Designing a nanobody against an ArnR1-like winged helix-turn-helix protein

The target is an ArnR1-like winged helix-turn-helix domain-containing protein from Candidatus Lokiarchaeota archaeon Loki_b32.

Target sequence: MDLERLQESVERIKGIIKYICSHLRFSASEIEDNCKIARTTVNRYLKIWCNEKYIIWRKNRDSRNNSAYKEYEVTEKGLVIFSNFLSAVISI

Starting nanobody, numbered sequentially along the chain: QVQLQESGGGLVQPGGSLRLSCAASGSIISLYNMGWYRQAPGKQREPVAISTKNGFTGYAEPVKGRFTISRDNAQNKVYLQMNSLKPEDTAVYYCWLADLRRTRLSWGQGTQVTVSS

The predicted pose of the binder on its target:
């Protein structure tokens, strides 16, 4: 196992989870822009976390350009898992 | 078993303020992550704010800048200061506590907040 690649993956996950817990509702583009992570990578993590029931989504529309997008929201299960993760790995 | 009791809800005019309290018993809040959810009539519960035991705070976008979560470890309480209240903030507000040994939250009974002219 490549430890440097694992560390890079952990840092990406930390950034996304910090964003999610700071916003509680979010879109994939918000994570891409604010965490500087490619959309395909963001979508991969969001798919995994939807499958685990940590987040859910609904269709929404951007009022500025009327385009459809997925608005994600953290579930009860997700709050437990994500907050425990932040407590373990992120200092303030 | 942990017990949570919310208080401080009520009727308030738009633009007003309320401070919600969550008193915990059976657990020491400094050991746990805590937060607030709300449920408006006819809607599912939605997250409002989170406070982790190591000091991280997060807010749902509709309330960011208007609501502040805080702790009083000496009194074993968590607060939600709600400013610039809007009619869409009308809901029952629930305190929650994350049980580190389980993947479930402990919930309070809720306190009603009504924002209306």
């Amino acid at each position: 196992m490549d430890l440097e690649r694992l560390q890079e993956s952990v840092e990406r996950i930390k950034g996304i989870i910090k964003y999610i817990c700071s916003h509680l509702r979010f879109s994939a583009s918000e994570i891409e822009d604010n965490c500087k992570i490619a959309r395909t990578t963001v979508n991969r993590y969001l798919k995994i976390w939807c499958n685990e029931k940590y987040i859910i989504w609904r269709k929404n529309r951007d009022s500025r350009n009327n385009s459809a997008y997925k608005e994600y929201e953290v579930t009860e299960k997700g709050l437990v898992i994500f907050s425990n993760f932040l407590s373990a790995v992120i200092s303030i | 078993q942990v017990q949570l009791q919310e208080s401080g809800g009520g009727l308030v005019q738009p633009g007003g303020s309320l401070r919600l309290s969550c008193a915990a018993s059976g657990s020491i809040i400094s050991l746990y992550n805590m937060g607030w959810y709300r449920q408006a009539p006819g809607k599912q519960r939605e997250p409002v704010a989170i406070s982790t035991k190591n000091g991280f705070t997060g807010y749902a976008e509709p309330v960011k800048g208007r609501f502040t979560i805080s702790r009083d470890n000496a009194q074993n309480k968590v607060y939600l200061q709600m400013n610039s209240l809007k009619p869409e903030d009308t809901a029952v507000y629930y305190c929650w506590l994350a049980d580190l040994r389980r993947t479930r939250l402990s919930w309070g009974q809720g306190t009603q907040v009504t924002v209306s002219s």

All structures and binding outcomes here are computed predictions, not measurements.

1. Gly58Ser, in the binder's CDR2, leaves predicted binding essentially unchanged. Glycine only grazes target Cys21 and Ser22, and serine only grazes target Lys18 and Ser22, so it seems too short to engage this helix. The pose shifts, and the starting design remains the parent sequence.

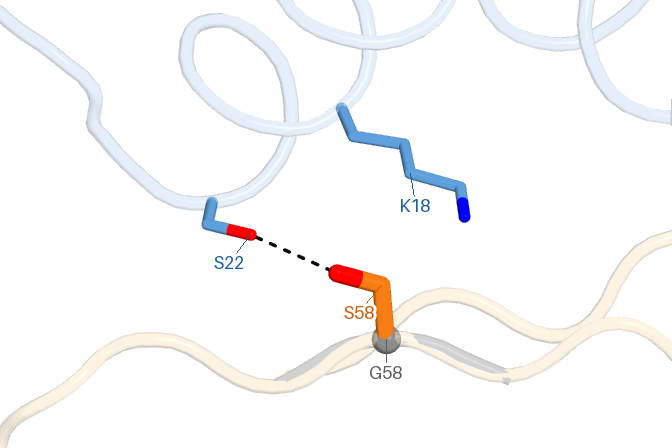
Gly58Ser near target Lys18 and Ser22, with the old binder laid onto the new pose (old side chain gray, new orange, target blue). Throughout, dashed lines are the polar contacts of just the one model drawn; the text follows the consensus of the predictions, so the two can differ.

2. Phe56Tyr, Gly58Ser, Leu100Ser and Thr103Leu together are predicted to boost binding. Residue 56 keeps target Lys18 and Leu86 but trades Cys21 and Ser22 for Ile90. In CDR3, Ser100 hydrogen-bonds to target Asn84, where leucine only packed, and Leu103 rests against target Lys77 and Ile81, reaching further than threonine. Ser58 still makes little contact. No single change can take the credit, and all four enter the parent sequence.

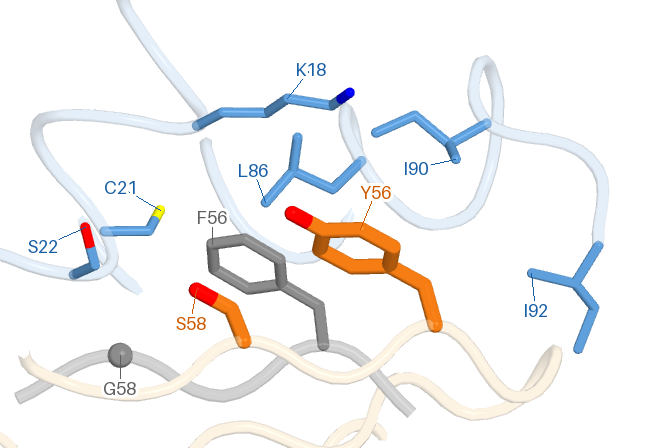
Phe56Tyr and Gly58Ser with target Lys18, Cys21, Ser22, Leu86 and Ile90.

3. With Asn33Asp, Asn54Thr, Tyr56Phe and Asp99Glu, predicted affinity is much lower. Asp33, in CDR1, still hydrogen-bonds to the target helix around Ser83, but Thr54 keeps only one of asparagine's bonds, to the target Ser87 backbone. Residues 56 and 99 keep their contacts. The pose shifts and CDR3 loses bonds to target Asn84 and Glu76, so the cost may be spread widely.

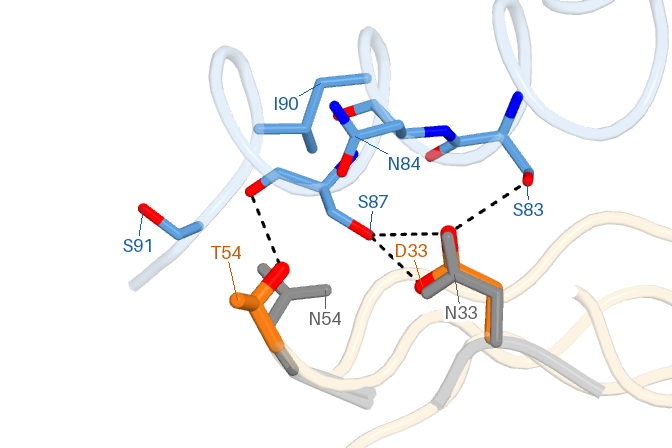
Asn33Asp and Asn54Thr with target Ser83, Asn84, Ser87 and Ile90.

4. Ile50Arg with Trp96Glu is far inferior by the score, and no reliable pose emerges. In the parent sequence, Ile50 (CDR2) lies against target Cys21 and Trp96 (CDR3) against target Leu79. Burying charges at these nonpolar contacts is probably costly.

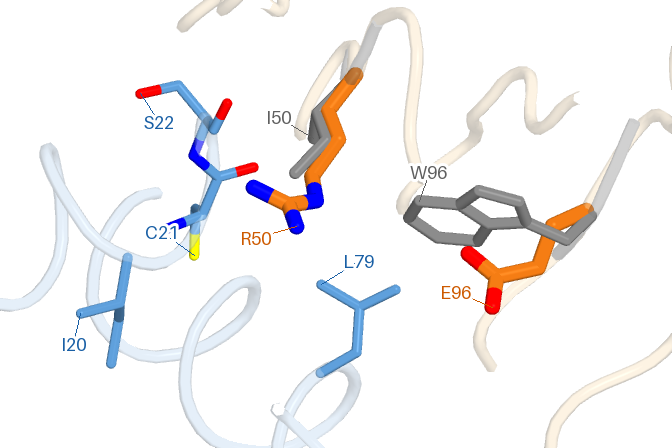
Ile50Arg and Trp96Glu laid onto the earlier pose, near target Cys21 and Leu79.

5. Thr52Ser, Asn54Lys, Tyr56Phe and Asp99Glu sharply reduce predicted binding. Ser52 still meets target Ser87, and Glu99 stays peripheral. Lys54, however, loses asparagine's hydrogen bonds to target Ser87 and Ile90, while Phe56 retains only target Ile90. A long, flexible amine seems a poor substitute for a compact amide that both donates and accepts bonds.

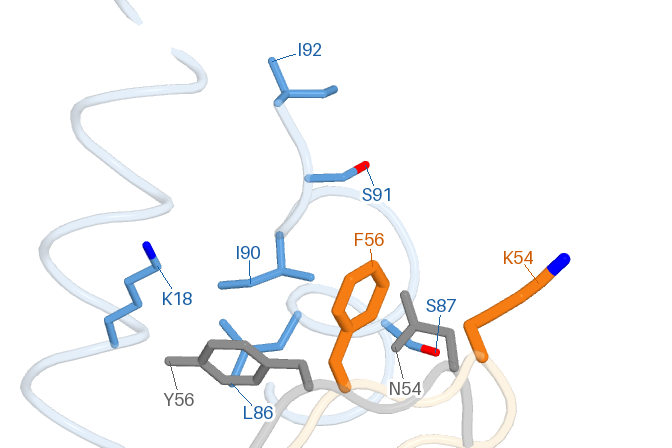
Tyr56Phe and Asn54Lys with target Lys18, Leu86, Ser87 and Ile90.

6. Ile50Phe alone improves predicted binding. Isoleucine reaches only target Cys21, whereas the ring also covers Leu79, Ser83 and Leu86, probably filling a largely nonpolar space between two target helices. Framework contacts rearrange too, with binder Gln44 gaining a hydrogen bond to target Glu73. Phe50 joins the parent sequence.

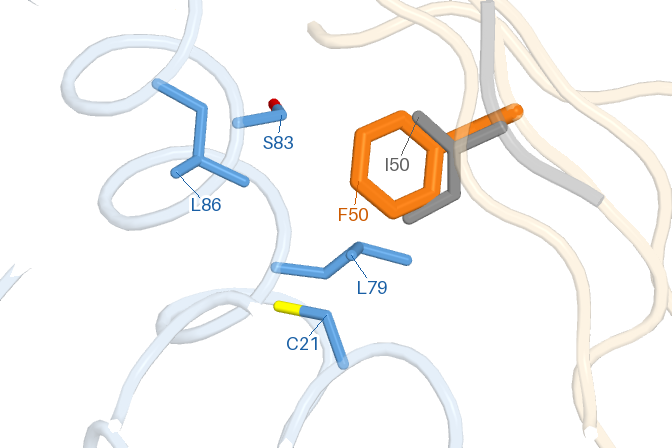
Ile50Phe with target Cys21, Leu79, Ser83 and Leu86.

7. Predicted affinity is much lower with Tyr56Trp and Asp99Gly. Tryptophan keeps target Lys18, Leu86 and Ile90 but loses Ile92, and binder Phe50 slips off target Leu86. Residue 99 hardly reaches target Val80 in either form. The bulkier ring may displace its neighbours, or glycine may loosen CDR3.

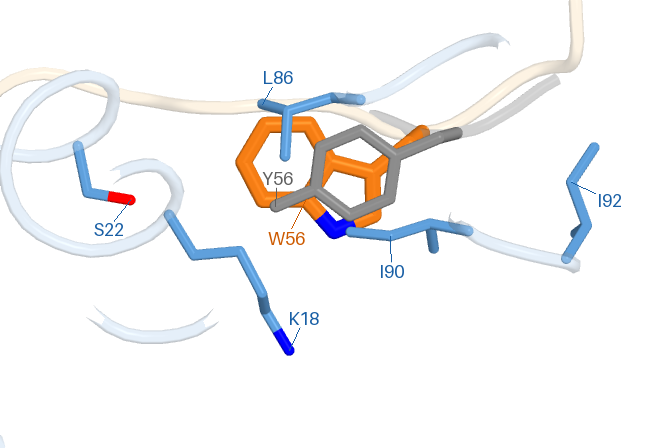
Tyr56Trp with target Lys18, Leu86, Ile90 and Ile92.

8. Tyr56Met is predicted to diminish binding greatly. Tyrosine spans target Lys18, Leu86, Ile90 and Ile92, while methionine holds only Leu86. Binder Asn54 also loses its bond to the target Ile90 backbone. Since this is a lone change, it suggests that hydrophobic character is not enough here.

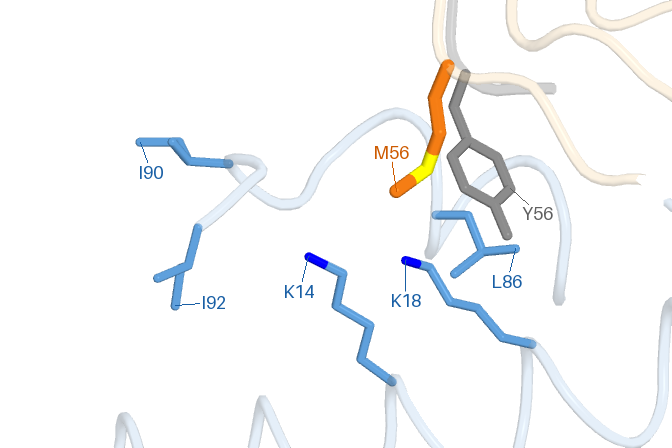
Tyr56Met with target Lys18, Leu86, Ile90 and Ile92.

9. The CDR3 pair Leu103Pro and Leu105Asp is far inferior by the score, with no dependable pose. Leu103 normally lies against target Lys77 and Ile81, and Leu105 packs against target Glu76 and bonds to it through its backbone. Proline may distort the loop, and aspartate may repel that glutamate.

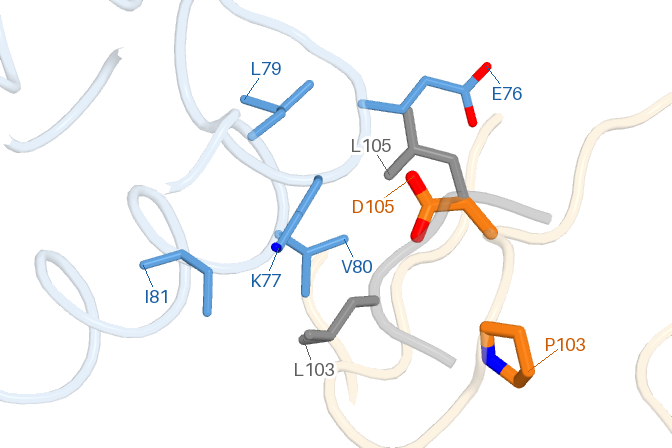
Leu105Asp and Leu103Pro laid onto the earlier pose, near target Glu76, Lys77 and Ile81.

10. Under Tyr56Glu and Tyr59Ile, predicted binding is about unchanged. Glutamate gives up the ring's packing but forms salt bridges with target Lys14 and Lys18, which may compensate. Residue 59 only brushes target Ser22 either way. Neither change is kept.

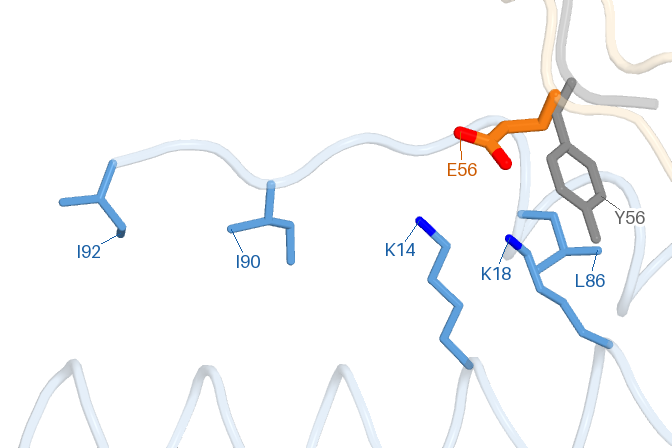
Tyr56Glu with target Lys14, Lys18, Leu86 and Ile90.

11. Gly55Asn, Tyr56Arg, Tyr59His and Leu103Phe give much lower predicted affinity. Asn55 finds no stable contact, His59 stays marginal, and Phe103 keeps leucine's partners. Arg56 hydrogen-bonds to the target Ile90 backbone but leaves target Lys18, Leu86 and Ile92. Repulsion from the target's lysines is one possible cause.

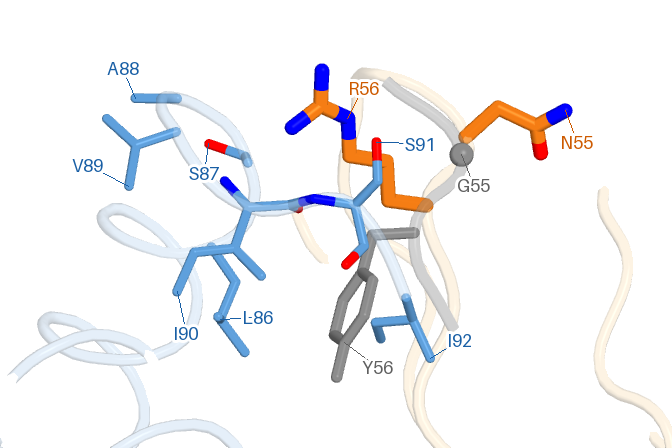
Tyr56Arg and Gly55Asn with target Leu86, Ile90 and Ile92.

12. Lys53Gln with Ser58His is superior by the score. Residue 53 stays at the fringe of target Ser87. Where serine hardly reached, His58 packs against target Lys18 and Cys21 and hydrogen-bonds to the Lys18 backbone and Ser22. Binder Tyr59 also gains a backbone bond to target Ser22. The polar ring is the likelier contributor, though it is not tested alone. Both changes enter the parent sequence.

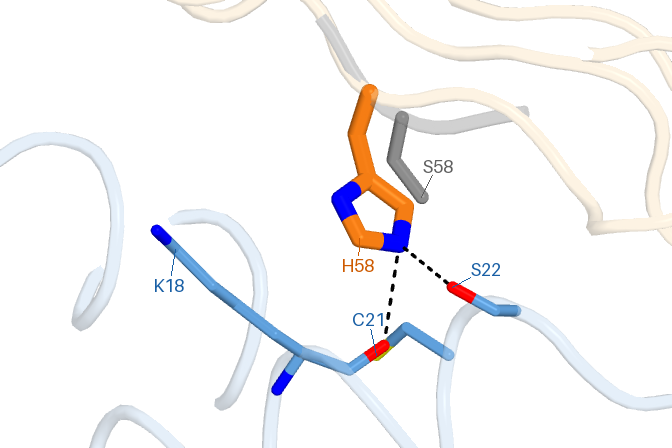
Ser58His with target Lys18, Cys21 and Ser22.

13. Tyr56Phe and Asp99Glu reduce predicted binding. Phenylalanine keeps target Lys18, Leu86 and Ile90, and residue 99 still only skims target Val80, so their own contacts do not explain the result. Elsewhere, binder Asn54 loses its bond to the target Ile90 backbone, and binder Leu105 its bond to target Glu76.

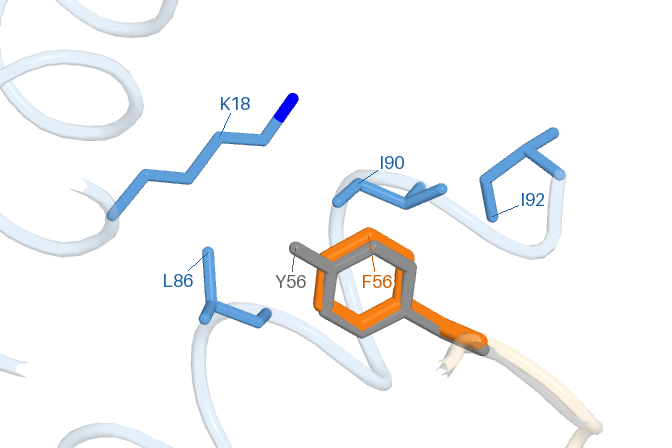
Tyr56Phe with target Lys18, Leu86 and Ile90.

14. Phe50Met with Tyr56Trp is predicted to diminish binding severely. Methionine keeps target Ser83 and reaches Cys21, but leaves Leu79 and Leu86, while Trp56 has tyrosine's partners. Losing the leucine contacts plausibly undoes the gain of mutant 6, although tryptophan may share the blame.

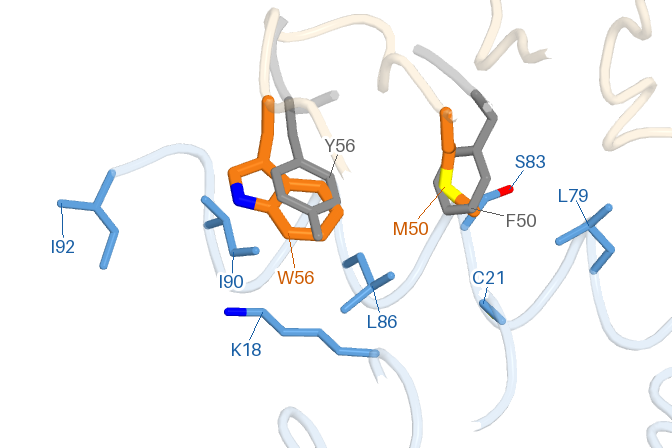
Phe50Met and Tyr56Trp with target Lys18, Cys21, Leu79, Ser83 and Leu86.

15. Predicted affinity is lower for Tyr56Phe with Ser100Pro. The ring at 56 again keeps its partners, but proline lacks serine's hydrogen bond to target Asn84 and only grazes target Val80. Either missing hydroxyl, or a stiffer CDR3, could be responsible.

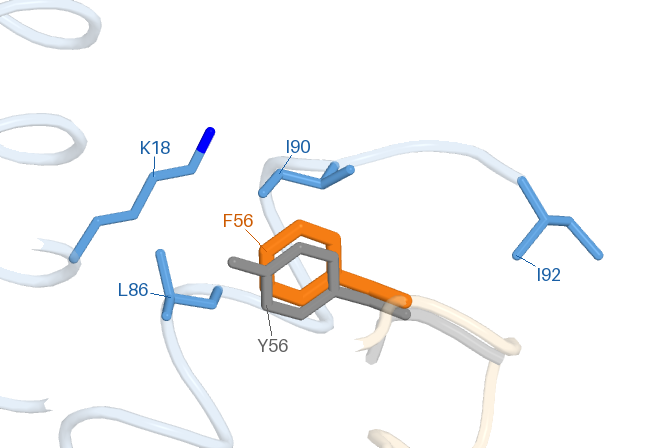
Tyr56Phe with target Lys18, Leu86 and Ile90.

16. Thr52His and Leu105Tyr greatly reduce predicted binding, and the complex has no trustworthy pose. In the parent sequence, Thr52 sits against target Ser87, and Leu105 against target Glu76 and Val80. One or both rings may be too large for these sites along the helix.

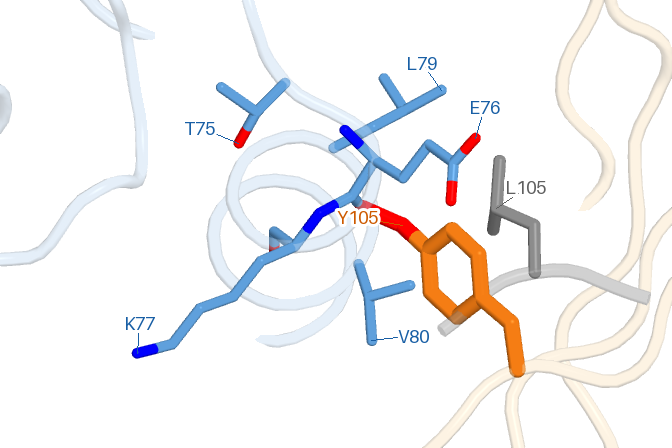
Leu105Tyr near target Glu76 and Val80.

17. Leu103Ile leaves predicted binding about the same. Isoleucine keeps target Lys77 and Ile81 and adds Val80, while binder Leu105 loses its backbone bond to target Glu76. Either aliphatic shape appears to suit this patch, and the parent sequence keeps leucine.

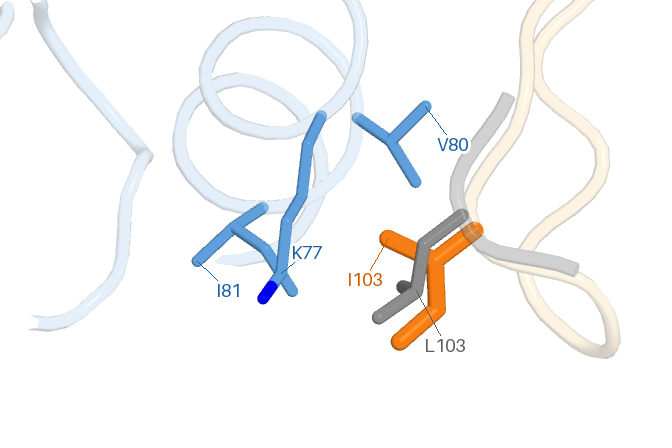
Leu103Ile with target Lys77, Val80 and Ile81.

18. Thr52Leu, Asn54Gly, Gly55Asp and His58Ser are together far inferior by the score. Leu52 moves from target Ser87 to Ser83 and Leu86, and neither Gly54 nor Asp55 holds a lasting contact. Ser58 merely brushes target Ser22. CDR2 thus loses the hydrogen bonds of both Asn54 and His58, a likely source of the drop.

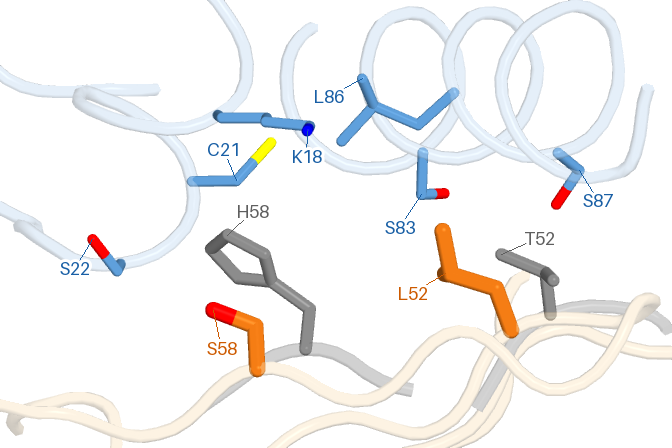
Thr52Leu and His58Ser with target Lys18, Ser22, Ser83, Leu86 and Ser87.

19. Tyr56Glu with Asp99Glu gives far lower predicted affinity. Glu56 abandons tyrosine's packing and now pairs only with target Lys14, while binder Asn54 loses bonds to target Ser87 and Ile90. Glu99 remains peripheral. The contrast with mutant 10 may reflect the missing salt bridge to target Lys18, the different parent sequence, or the change at 99.

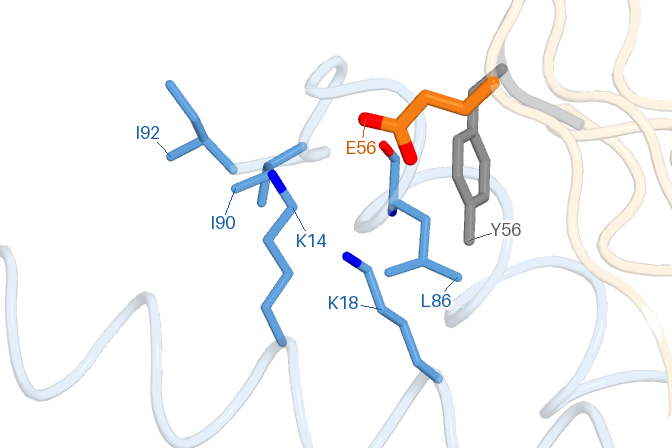
Tyr56Glu with target Lys14, Lys18, Leu86 and Ile90.

The best design overall is mutant 12, which carries Ile50Phe, Lys53Gln, Phe56Tyr, Gly58His, Leu100Ser and Thr103Leu relative to the start. Its predicted binding is greatly improved, and its interface is modelled with confidence.

Final sequence: QVQLQESGGGLVQPGGSLRLSCAASGSIISLYNMGWYRQAPGKQREPVAFSTQNGYTHYAEPVKGRFTISRDNAQNKVYLQMNSLKPEDTAVYYCWLADSRRLRLSWGQGTQVTVSS

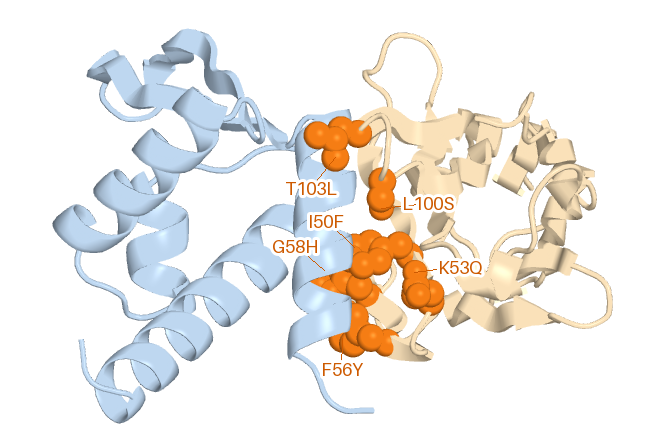
The final complex, with the target pale blue, the binder pale orange and side chains that differ from the start as orange spheres.

The predictions favor a binder that covers the target's Lys18–Ser22 and Glu76–Ser87 helical surfaces, with CDR2 spanning both. The clearest preference is phenylalanine at binder position 50, against target Leu79, Ser83 and Leu86. They also favor Tyr56 across target Lys18, Leu86 and Ile90, with hydrogen bonding on either side: Asn54 to target Ser87 and Ile90, and His58 to target Lys18 and Ser22. Glutamate matches tyrosine at 56 in only one setting.

In CDR3, the favored pattern is a small polar Ser100 for target Asn84, leucine or isoleucine at 103 for target Lys77 and Ile81, and Trp96 and Leu105 over target Leu79 and Val80. Binder Asn33 adds hydrogen bonds to target Ser83 and Asn84.

The predictions disfavor methionine at 56. On the weaker evidence of combined changes, they also disfavor charges at 50, 96 and 105, bulkier residues at 52 and 105, proline at 100 or 103, and replacing Asn54. Binder Asp99 is best left alone too: it makes little contact and is never changed by itself, but every mutant that replaces it has lower predicted affinity.